# Changing a minibinder against a Pseudomonas lipoprotein

Our target was a lipoprotein from Pseudomonas: MLKKMSSLFCLVLFAFALSGCGDDKGQEFVGRWTGENKTRMGKPTYVMDISKDGEVFHINLETTADIVGYGKMKKDLQRLEAKAESDSVLSMAGGLATMRLEGKVIHFDGTTYSRSK

Our starting point was an 80-residue helical minibinder: SMSAEEIEIILKRIKEILENNADELSLGTLKVIKDVLDEIKEDIKKLSGEEAERLFKLYKEVKKLLEKYIVIKKIENAFQ

Computed backbone of the complex, before any changes:
């Protein structure tokens, strides 16, 4: 009785340890990130929301820009799915694009992103 | 809706940006420009005659240039 309960407890602890290991690749990407560019057209701004669901990362990237002379702010929403190649690299659309985390900054599509609160 | 003069100014400005500064633009910014061109297309449809025809030709030229740079940017992003 006591021996069998002890074995079950060890199996449960082992299962918890295994579920916590190896599946956290790229977790530091998760959150909200902001960026901006300087261009001769203006200063587009970006808000990037990254969430993780199993091995799949969901990226919502909102670009807000004003075209000089048009006089109206326009927004674009990109929805991307990615997987982690490492703790510091996500790959998207079967390798059509990559996103890199260096220190506290994400680099993607010629833009640098900082974590927002 | 925009007048023919306003449409022409904006189309020529977008063309200048794409010809001289496209390499500075993110894919997201290029897609914003595409949304602007889609709105301009609808405004050209409200015009008639030779003016509409000329503006639509300019629109198509600018749209073709934009689509080229969207493809280029997608390729560049894949090789980063």
């Amino acid at each position: 009785m006591l021996k069998k309960m002890s074995s079950l407890f060890c199996l449960v602890l082992f299962a918890f340890a295994l579920s916590g290991c190896g599946d956290d690749k790229g977790q530091e990407f998760v959150g909200r990130w902001t960026g901006e560019n300087k261009t001769r057209m203006g200063k587009p701004t970006y808000v990037m929301d990254i969430s993780k669901d199993g091995e799949v990362f969901h990226i919502n990237l909102e670009t807000t820009a004003d075209i000089v002379g048009y006089g109206k702010m326009k927004k674009d929403l990109q929805r991307l799915e990615a997987k982690a190649e490492s703790d510091s690299v996500l790959s998207m659309a079967g390798g059509l694009a990559t996103m890199r985390l260096e220190g506290k900054v994400i680099h993607f599509d010629g833009t640098t992103y900082s974590r927002s609160k | 809706s925009m007048s023919a003069e306003e449409i022409e100014i904006i189309l020529k400005r977008i063309k200048e940006i794409l010809e001289n500064n496209a390499d500075e633009l993110s894919l997201g910014t290029l897609k914003v420009i595409k949304d602007v061109l889609d709105e301009i297309k609808e405004d050209i449809k409200k015009l008639s005659g030779e003016e509409a025809e000329r503006l639509f030709k300019l629109y198509k030229e600018v749209k073709k240039l934009l689509e080229k740079y969207i493809v280029i940017k997608k390729i560049e992003n894949a090789f980063q």

Let's begin with the site, a set of strands bordered by loops. The target's strands supplied Y46, K74, D76 and L96, while its loops offered greasy M41, I67 and Y70 and charged R40 and D109. The binder laid helix 2 across this surface, with helix 1 reaching R40, M41 and Y70, and the end of helix 3 meeting L96 and D109.

Every structure here was predicted, and every binding outcome was computed from those structures, not measured. Each design was made from the running best and compared with it.

## N21D

With N21D built in, the target was predicted to find the binder a tighter partner. In helix 1, N21 had rested against the target's R40. Aspartate kept that contact and added a salt bridge, so the gain probably came from placing a negative charge beside the arginine. The binder's I14 also picked up the target's I67. This design became the running best.

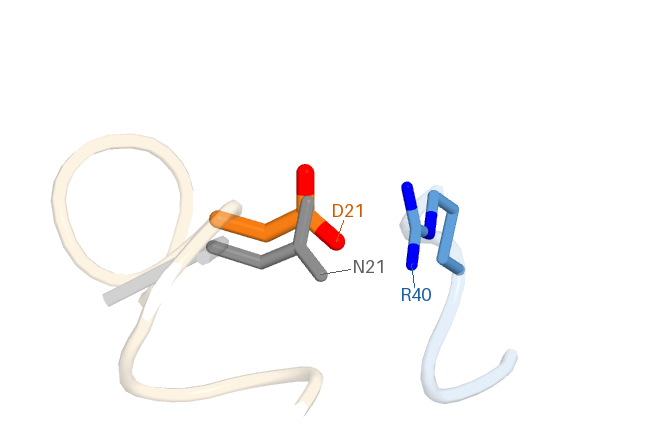
N21D beside the target's R40, with the old side chain in gray, the new one in orange and target residues in blue. The close-ups each come from a single predicted structure, whose polar contacts are dashed; some don't hold up in repeat predictions, and the text doesn't count them.

## E24T and E39W

Predicted binding after E24T and E39W was greatly reduced. The binder's E24 had only grazed the target's N37 and T39, whereas E39 had hydrogen-bonded to Y70 and formed salt bridges with K72 and K74. No reliable pose emerged. Losing the acid at 39 seemed the likelier cause, though this design could not separate the two changes.

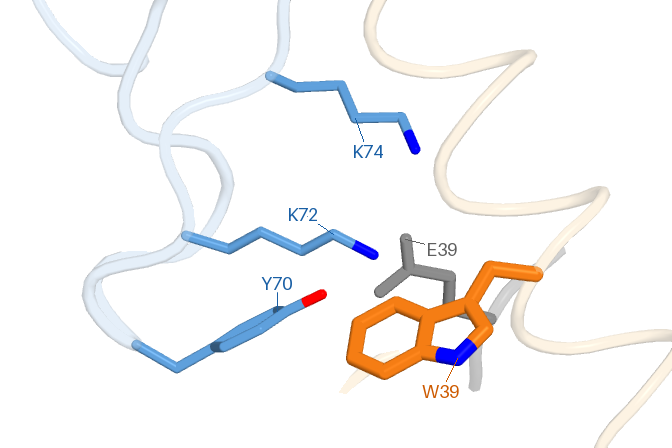
E39W with the target's Y70, K72 and K74.

## S26V and L27R

S26V with L27R yielded a binder modelled to grip far less firmly than the running best. S26, in the loop before helix 2, had hydrogen-bonded to the target's Y46, and L27 had made a backbone hydrogen bond to the target's D109. Valine has no hydroxyl to offer Y46, but the complex could not be placed with confidence, and either change may have been responsible.

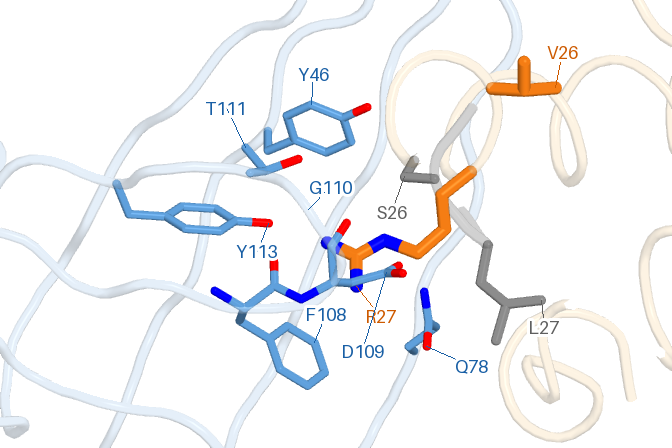
S26V and L27R laid onto the earlier design's pose, near target residues including Y46, Q78 and D109.

## S26I

One would expect the S26I design to bind much more weakly than the running best. Here the binder's serine changed alone, and that was enough to leave the pose uncertain. Isoleucine is bulkier and cannot replace the hydrogen bond to the target's Y46, which suggested that this spot suited a small polar group.

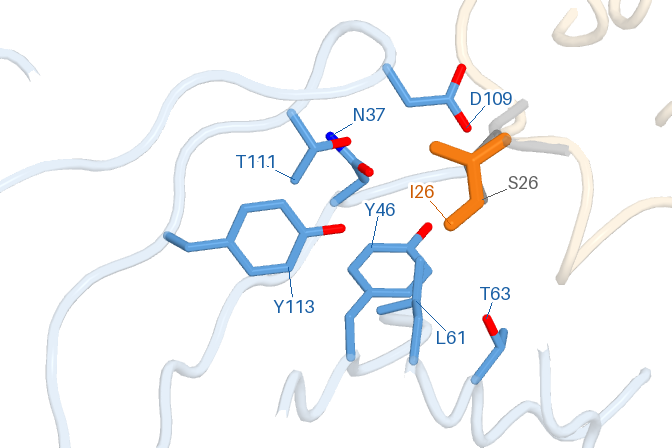
S26I among target residues including N37, Y46 and D109.

## E39F

The predicted effect of E39F on binding was a large decrease. No dependable pose remained to inspect, but phenylalanine could reproduce neither the glutamate's hydrogen bond to the target's Y70 nor its salt bridges with K72 and K74. Despite the nearby tyrosine ring, this corner apparently preferred an acid to an aromatic partner.

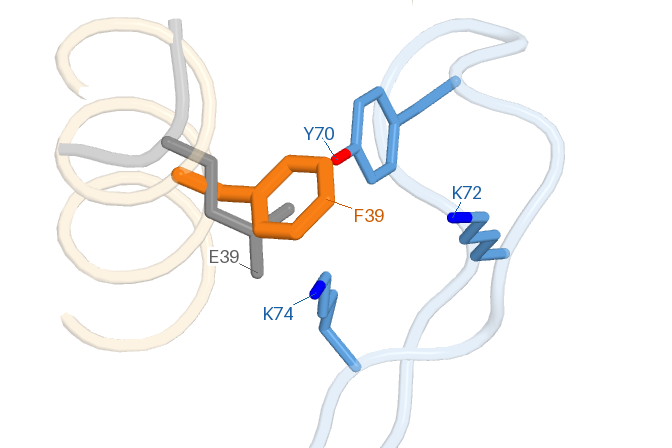
E39F with the target's Y70, K72 and K74.

## D21Q

D21Q against the running best: the computed advantage went to the running best, by a wide margin. Glutamine removed the charge that had paired with the target's R40, and the binder found no convincing position. Since neutral asparagine had been tolerated here, the extra length may have mattered too.

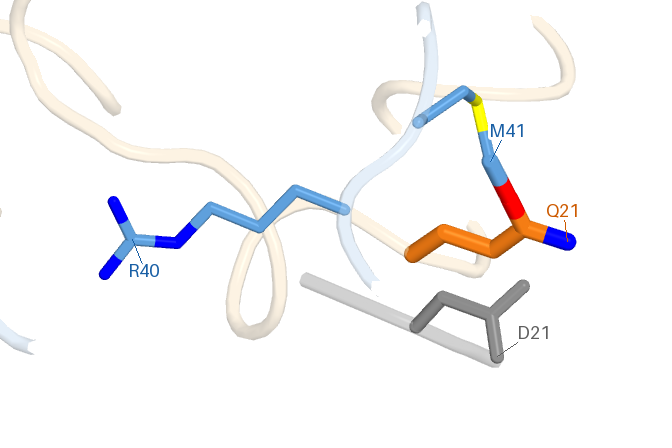
D21Q beside the target's R40 and M41.

## I33L

Given I33L, the target was predicted to find the binder a looser partner. In helix 2, I33 had leaned on the target's M41, and leucine touched both M41 and I67. However, the binder's I14 and V36 both lost I67. That cost may have outweighed the benefits, which included the binder's E39 settling against Y70 and its D35 no longer crowding the like-charged D76.

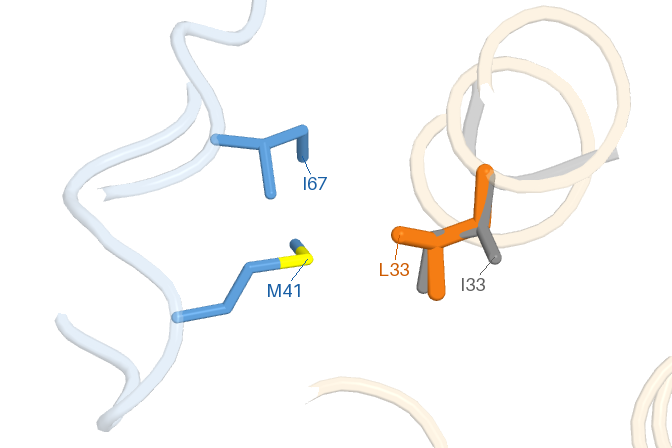
I33L with the target's M41 and I67.

## I10L and E39D

Binding after I10L and E39D was improved, at least in prediction. In helix 1, L10 kept the target's Y70 but let go of G69. The shorter acid at 39 retained the hydrogen bond to Y70 and the salt bridge with K74, gave up K72, and nestled against Y70. Meanwhile, the binder's V32 moved from the target's A65 to I67, which I14 released. A closer fit around Y70 may have helped, but neither change could be credited alone. Both were carried forward.

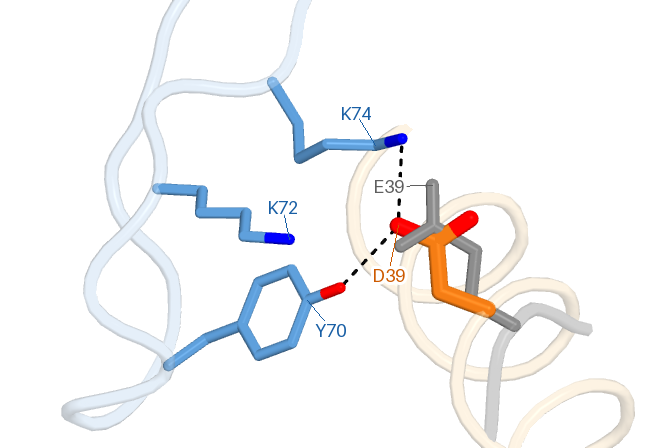
E39D with the target's Y70, K72 and K74.

## S26R

S26R yielded a binder predicted to hold on far less firmly than the running best. Arginine still touched the target's Y46, and it added a salt bridge with D109 and hydrogen bonds to T111 and Y113. Yet the serine's hydrogen bond to Y46 was gone. The new contacts apparently could not repay that loss, or the cost of fitting in such a long side chain.

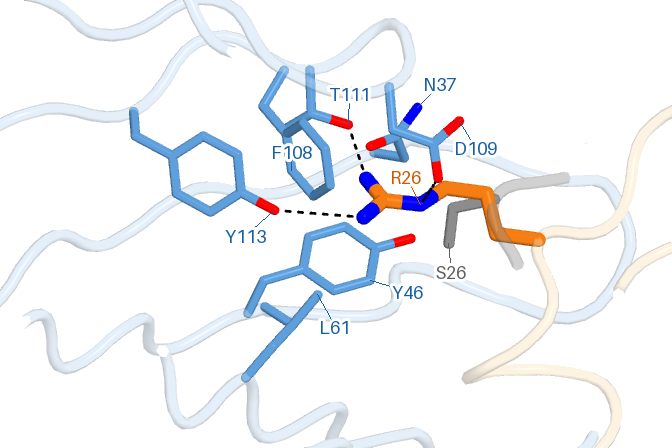
S26R among target residues including Y46, D109, T111 and Y113.

## I14R

One would expect much weaker binding from the I14R design than from the running best. In helix 1, I14 had no consistent target contact at this stage, and the variant had no trustworthy pose, so contacts did not explain the result. Perhaps a charge was unwelcome near the target's nonpolar M41 and I67.

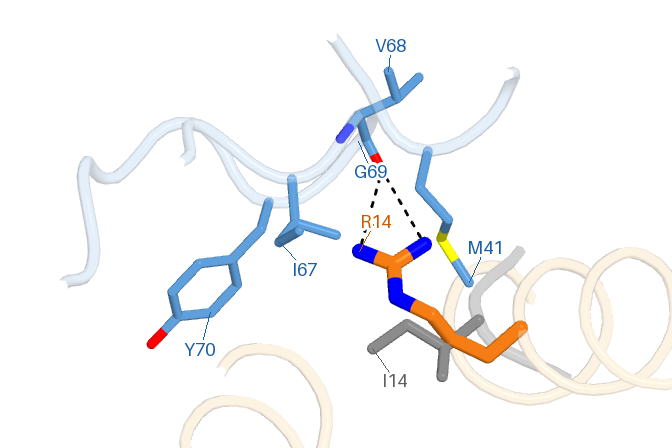
I14R near the target's M41 and the loop from I67 to Y70.

## T29S

For T29S, the computed effect was a steep fall in binding. In helix 2, T29 had pressed against the target's M41 and hydrogen-bonded to Y46. Serine keeps the hydroxyl and drops only a methyl group, yet the pose became unreliable. That pointed to a need for nonpolar bulk here.

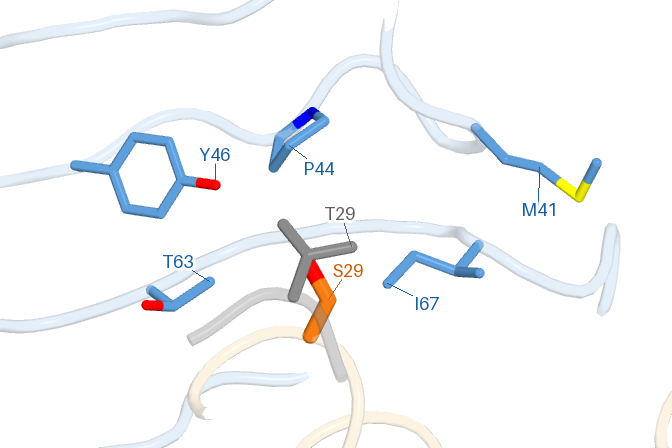
T29S with target residues including M41, Y46 and I67.

## A78L

Between A78L and the running best, predicted binding favored the running best. At the end of helix 3, A78 had touched the target's L96 and shared a backbone-to-backbone hydrogen bond with it. Leucine kept the touch but lost the bond, possibly because its larger side chain held the backbones apart.

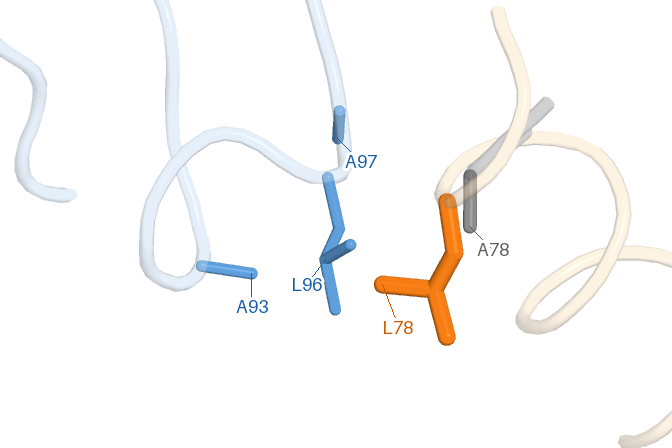
A78L beside the target's A93, L96 and A97.

## L25Q and G28T

With L25Q and G28T, the target was expected to find the binder a far looser partner. The binder's loop residue L25 had lain against the target's T39, while G28, in helix 2, had just brushed T63, D76, Q78 and D109. The prediction settled on no clear pose. Branched threonine may have crowded the strands, or glutamine may have weakened the loop's packing.

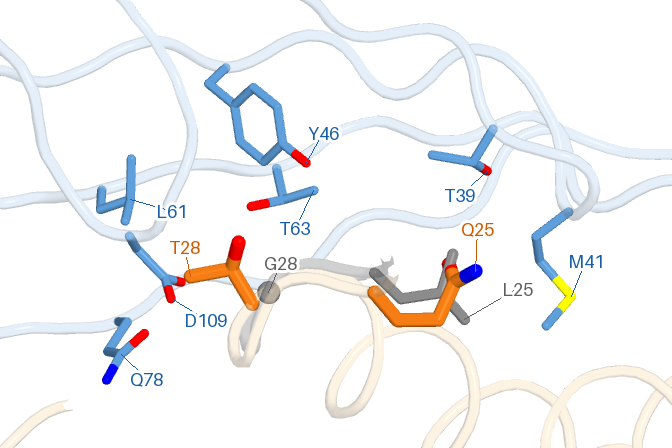
L25Q and G28T among target residues including T39, T63, Q78 and D109.

## T29F and D35G

Modelled binding after T29F and D35G was greatly improved. F29 gave up the threonine's hydrogen bond to the target's Y46, but its ring kept M41 and reached T39, G42, P44, A65 and I67. Further along helix 2, G35 removed an acid from beside the target's D76 and only skimmed K74. In helix 1, R13 and I14 met the target's M41, and I17 met R40.

Filling a hollow and relieving charge repulsion were both plausible reasons, though their shares could not be separated. This design became the running best.

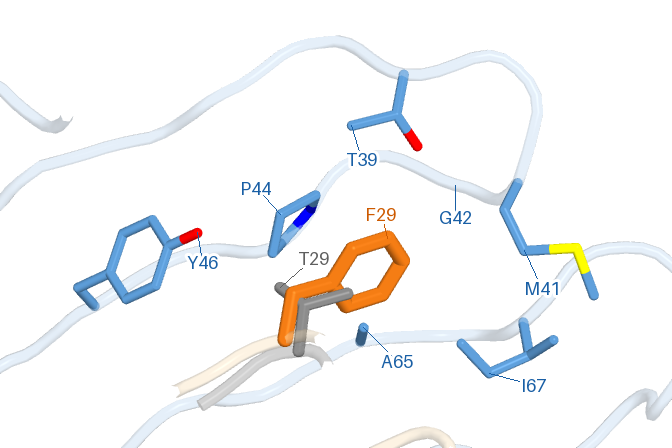
T29F with the target's T39, M41, G42, P44, Y46, A65 and I67.

## I14R, with F29 and G35 present

This time I14R yielded a binder computed to grip much less firmly than the running best. I14 now lay against the target's M41. Arginine kept that contact and hydrogen-bonded to the backbone of V68, while the binder's E24 and L25 gained contacts and its R13 lost M41. These shifts did not readily explain the drop, but the cost of partly burying a charge would fit both I14R designs.

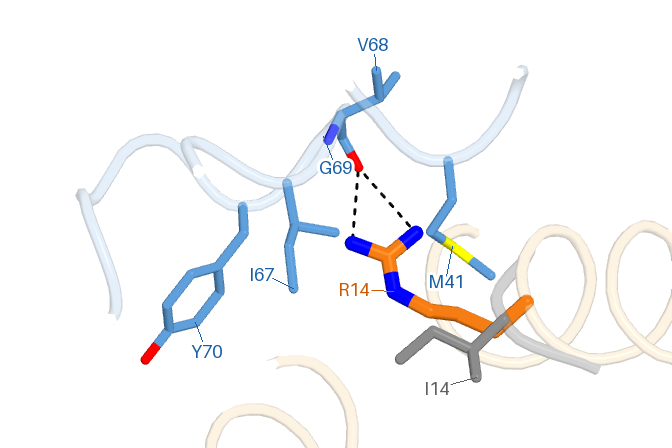
I14R with the target's M41, I67, V68, G69 and Y70.

## S26P

One would expect the S26P design to bind more weakly than the running best. Proline sat against the target's N37 and Y46 but could not hydrogen-bond to the tyrosine as serine had. The binder's G28 also lost its backbone hydrogen bond to the target's D109, although V32 gained a contact with K75. Once more, packing seemed a poor substitute for the serine's hydroxyl.

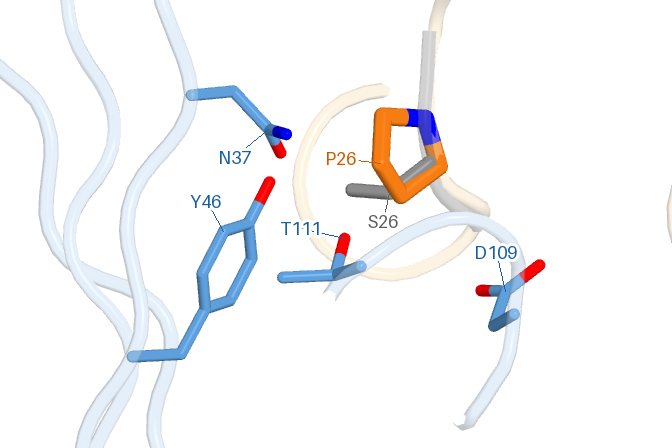
S26P with the target's N37, Y46, D109 and T111.

## G28A

G28A against the running best: the predicted advantage went to the variant. Alanine preserved the backbone hydrogen bond to the target's D109 and added packing against Y46 and T63. The binder's K31 traded contact with D76 for a hydrogen bond to Q78, and I33 gained M41, while R13 and N77 lost some packing. A methyl group probably filled a small gap, and alanine also tends to steady a helix. The change was kept.

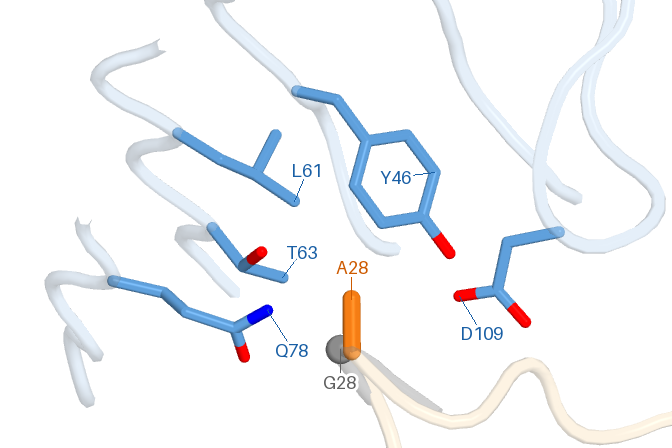
G28A with the target's Y46, L61, T63, Q78 and D109.

## N21D, I10L, E39D, T29F, D35G and G28A together

The best design overall carried these changes and was predicted to bind far better than the start: SMSAEEIEILLKRIKEILENDADELSLAFLKVIKGVLDDIKEDIKKLSGEEAERLFKLYKEVKKLLEKYIVIKKIENAFQ

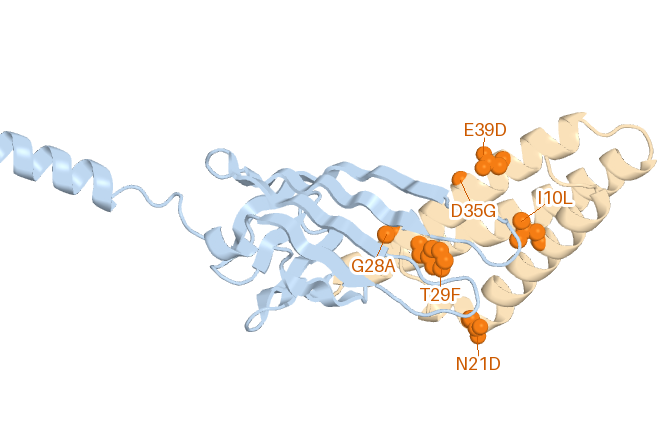
The final complex, with the target in pale blue, the binder in pale orange and side chains that differ from the start as orange spheres.

So what did this target want? At the center, the predictions favored a small alanine at binder position 28 against the target's Y46 and T63, and serine at 26 to hydrogen-bond with Y46. They favored an aromatic ring at 29, between the target's M41 and I67, together with removal of the acid at 35 near D76. Nonpolar binder residues at 10, 14, 17, 32, 33 and 36 covered the target's M41, I67 and Y70. Around that patch, aspartates at binder positions 21 and 39 paired with R40 and K74, and alanine at 78 allowed a backbone hydrogen bond to L96.

The predictions argued against arginine at binder position 14, glutamine at 21, serine at 29, leucine at 33 or 78, aromatic rings at 39, and every replacement tried for S26, even one that made more contacts.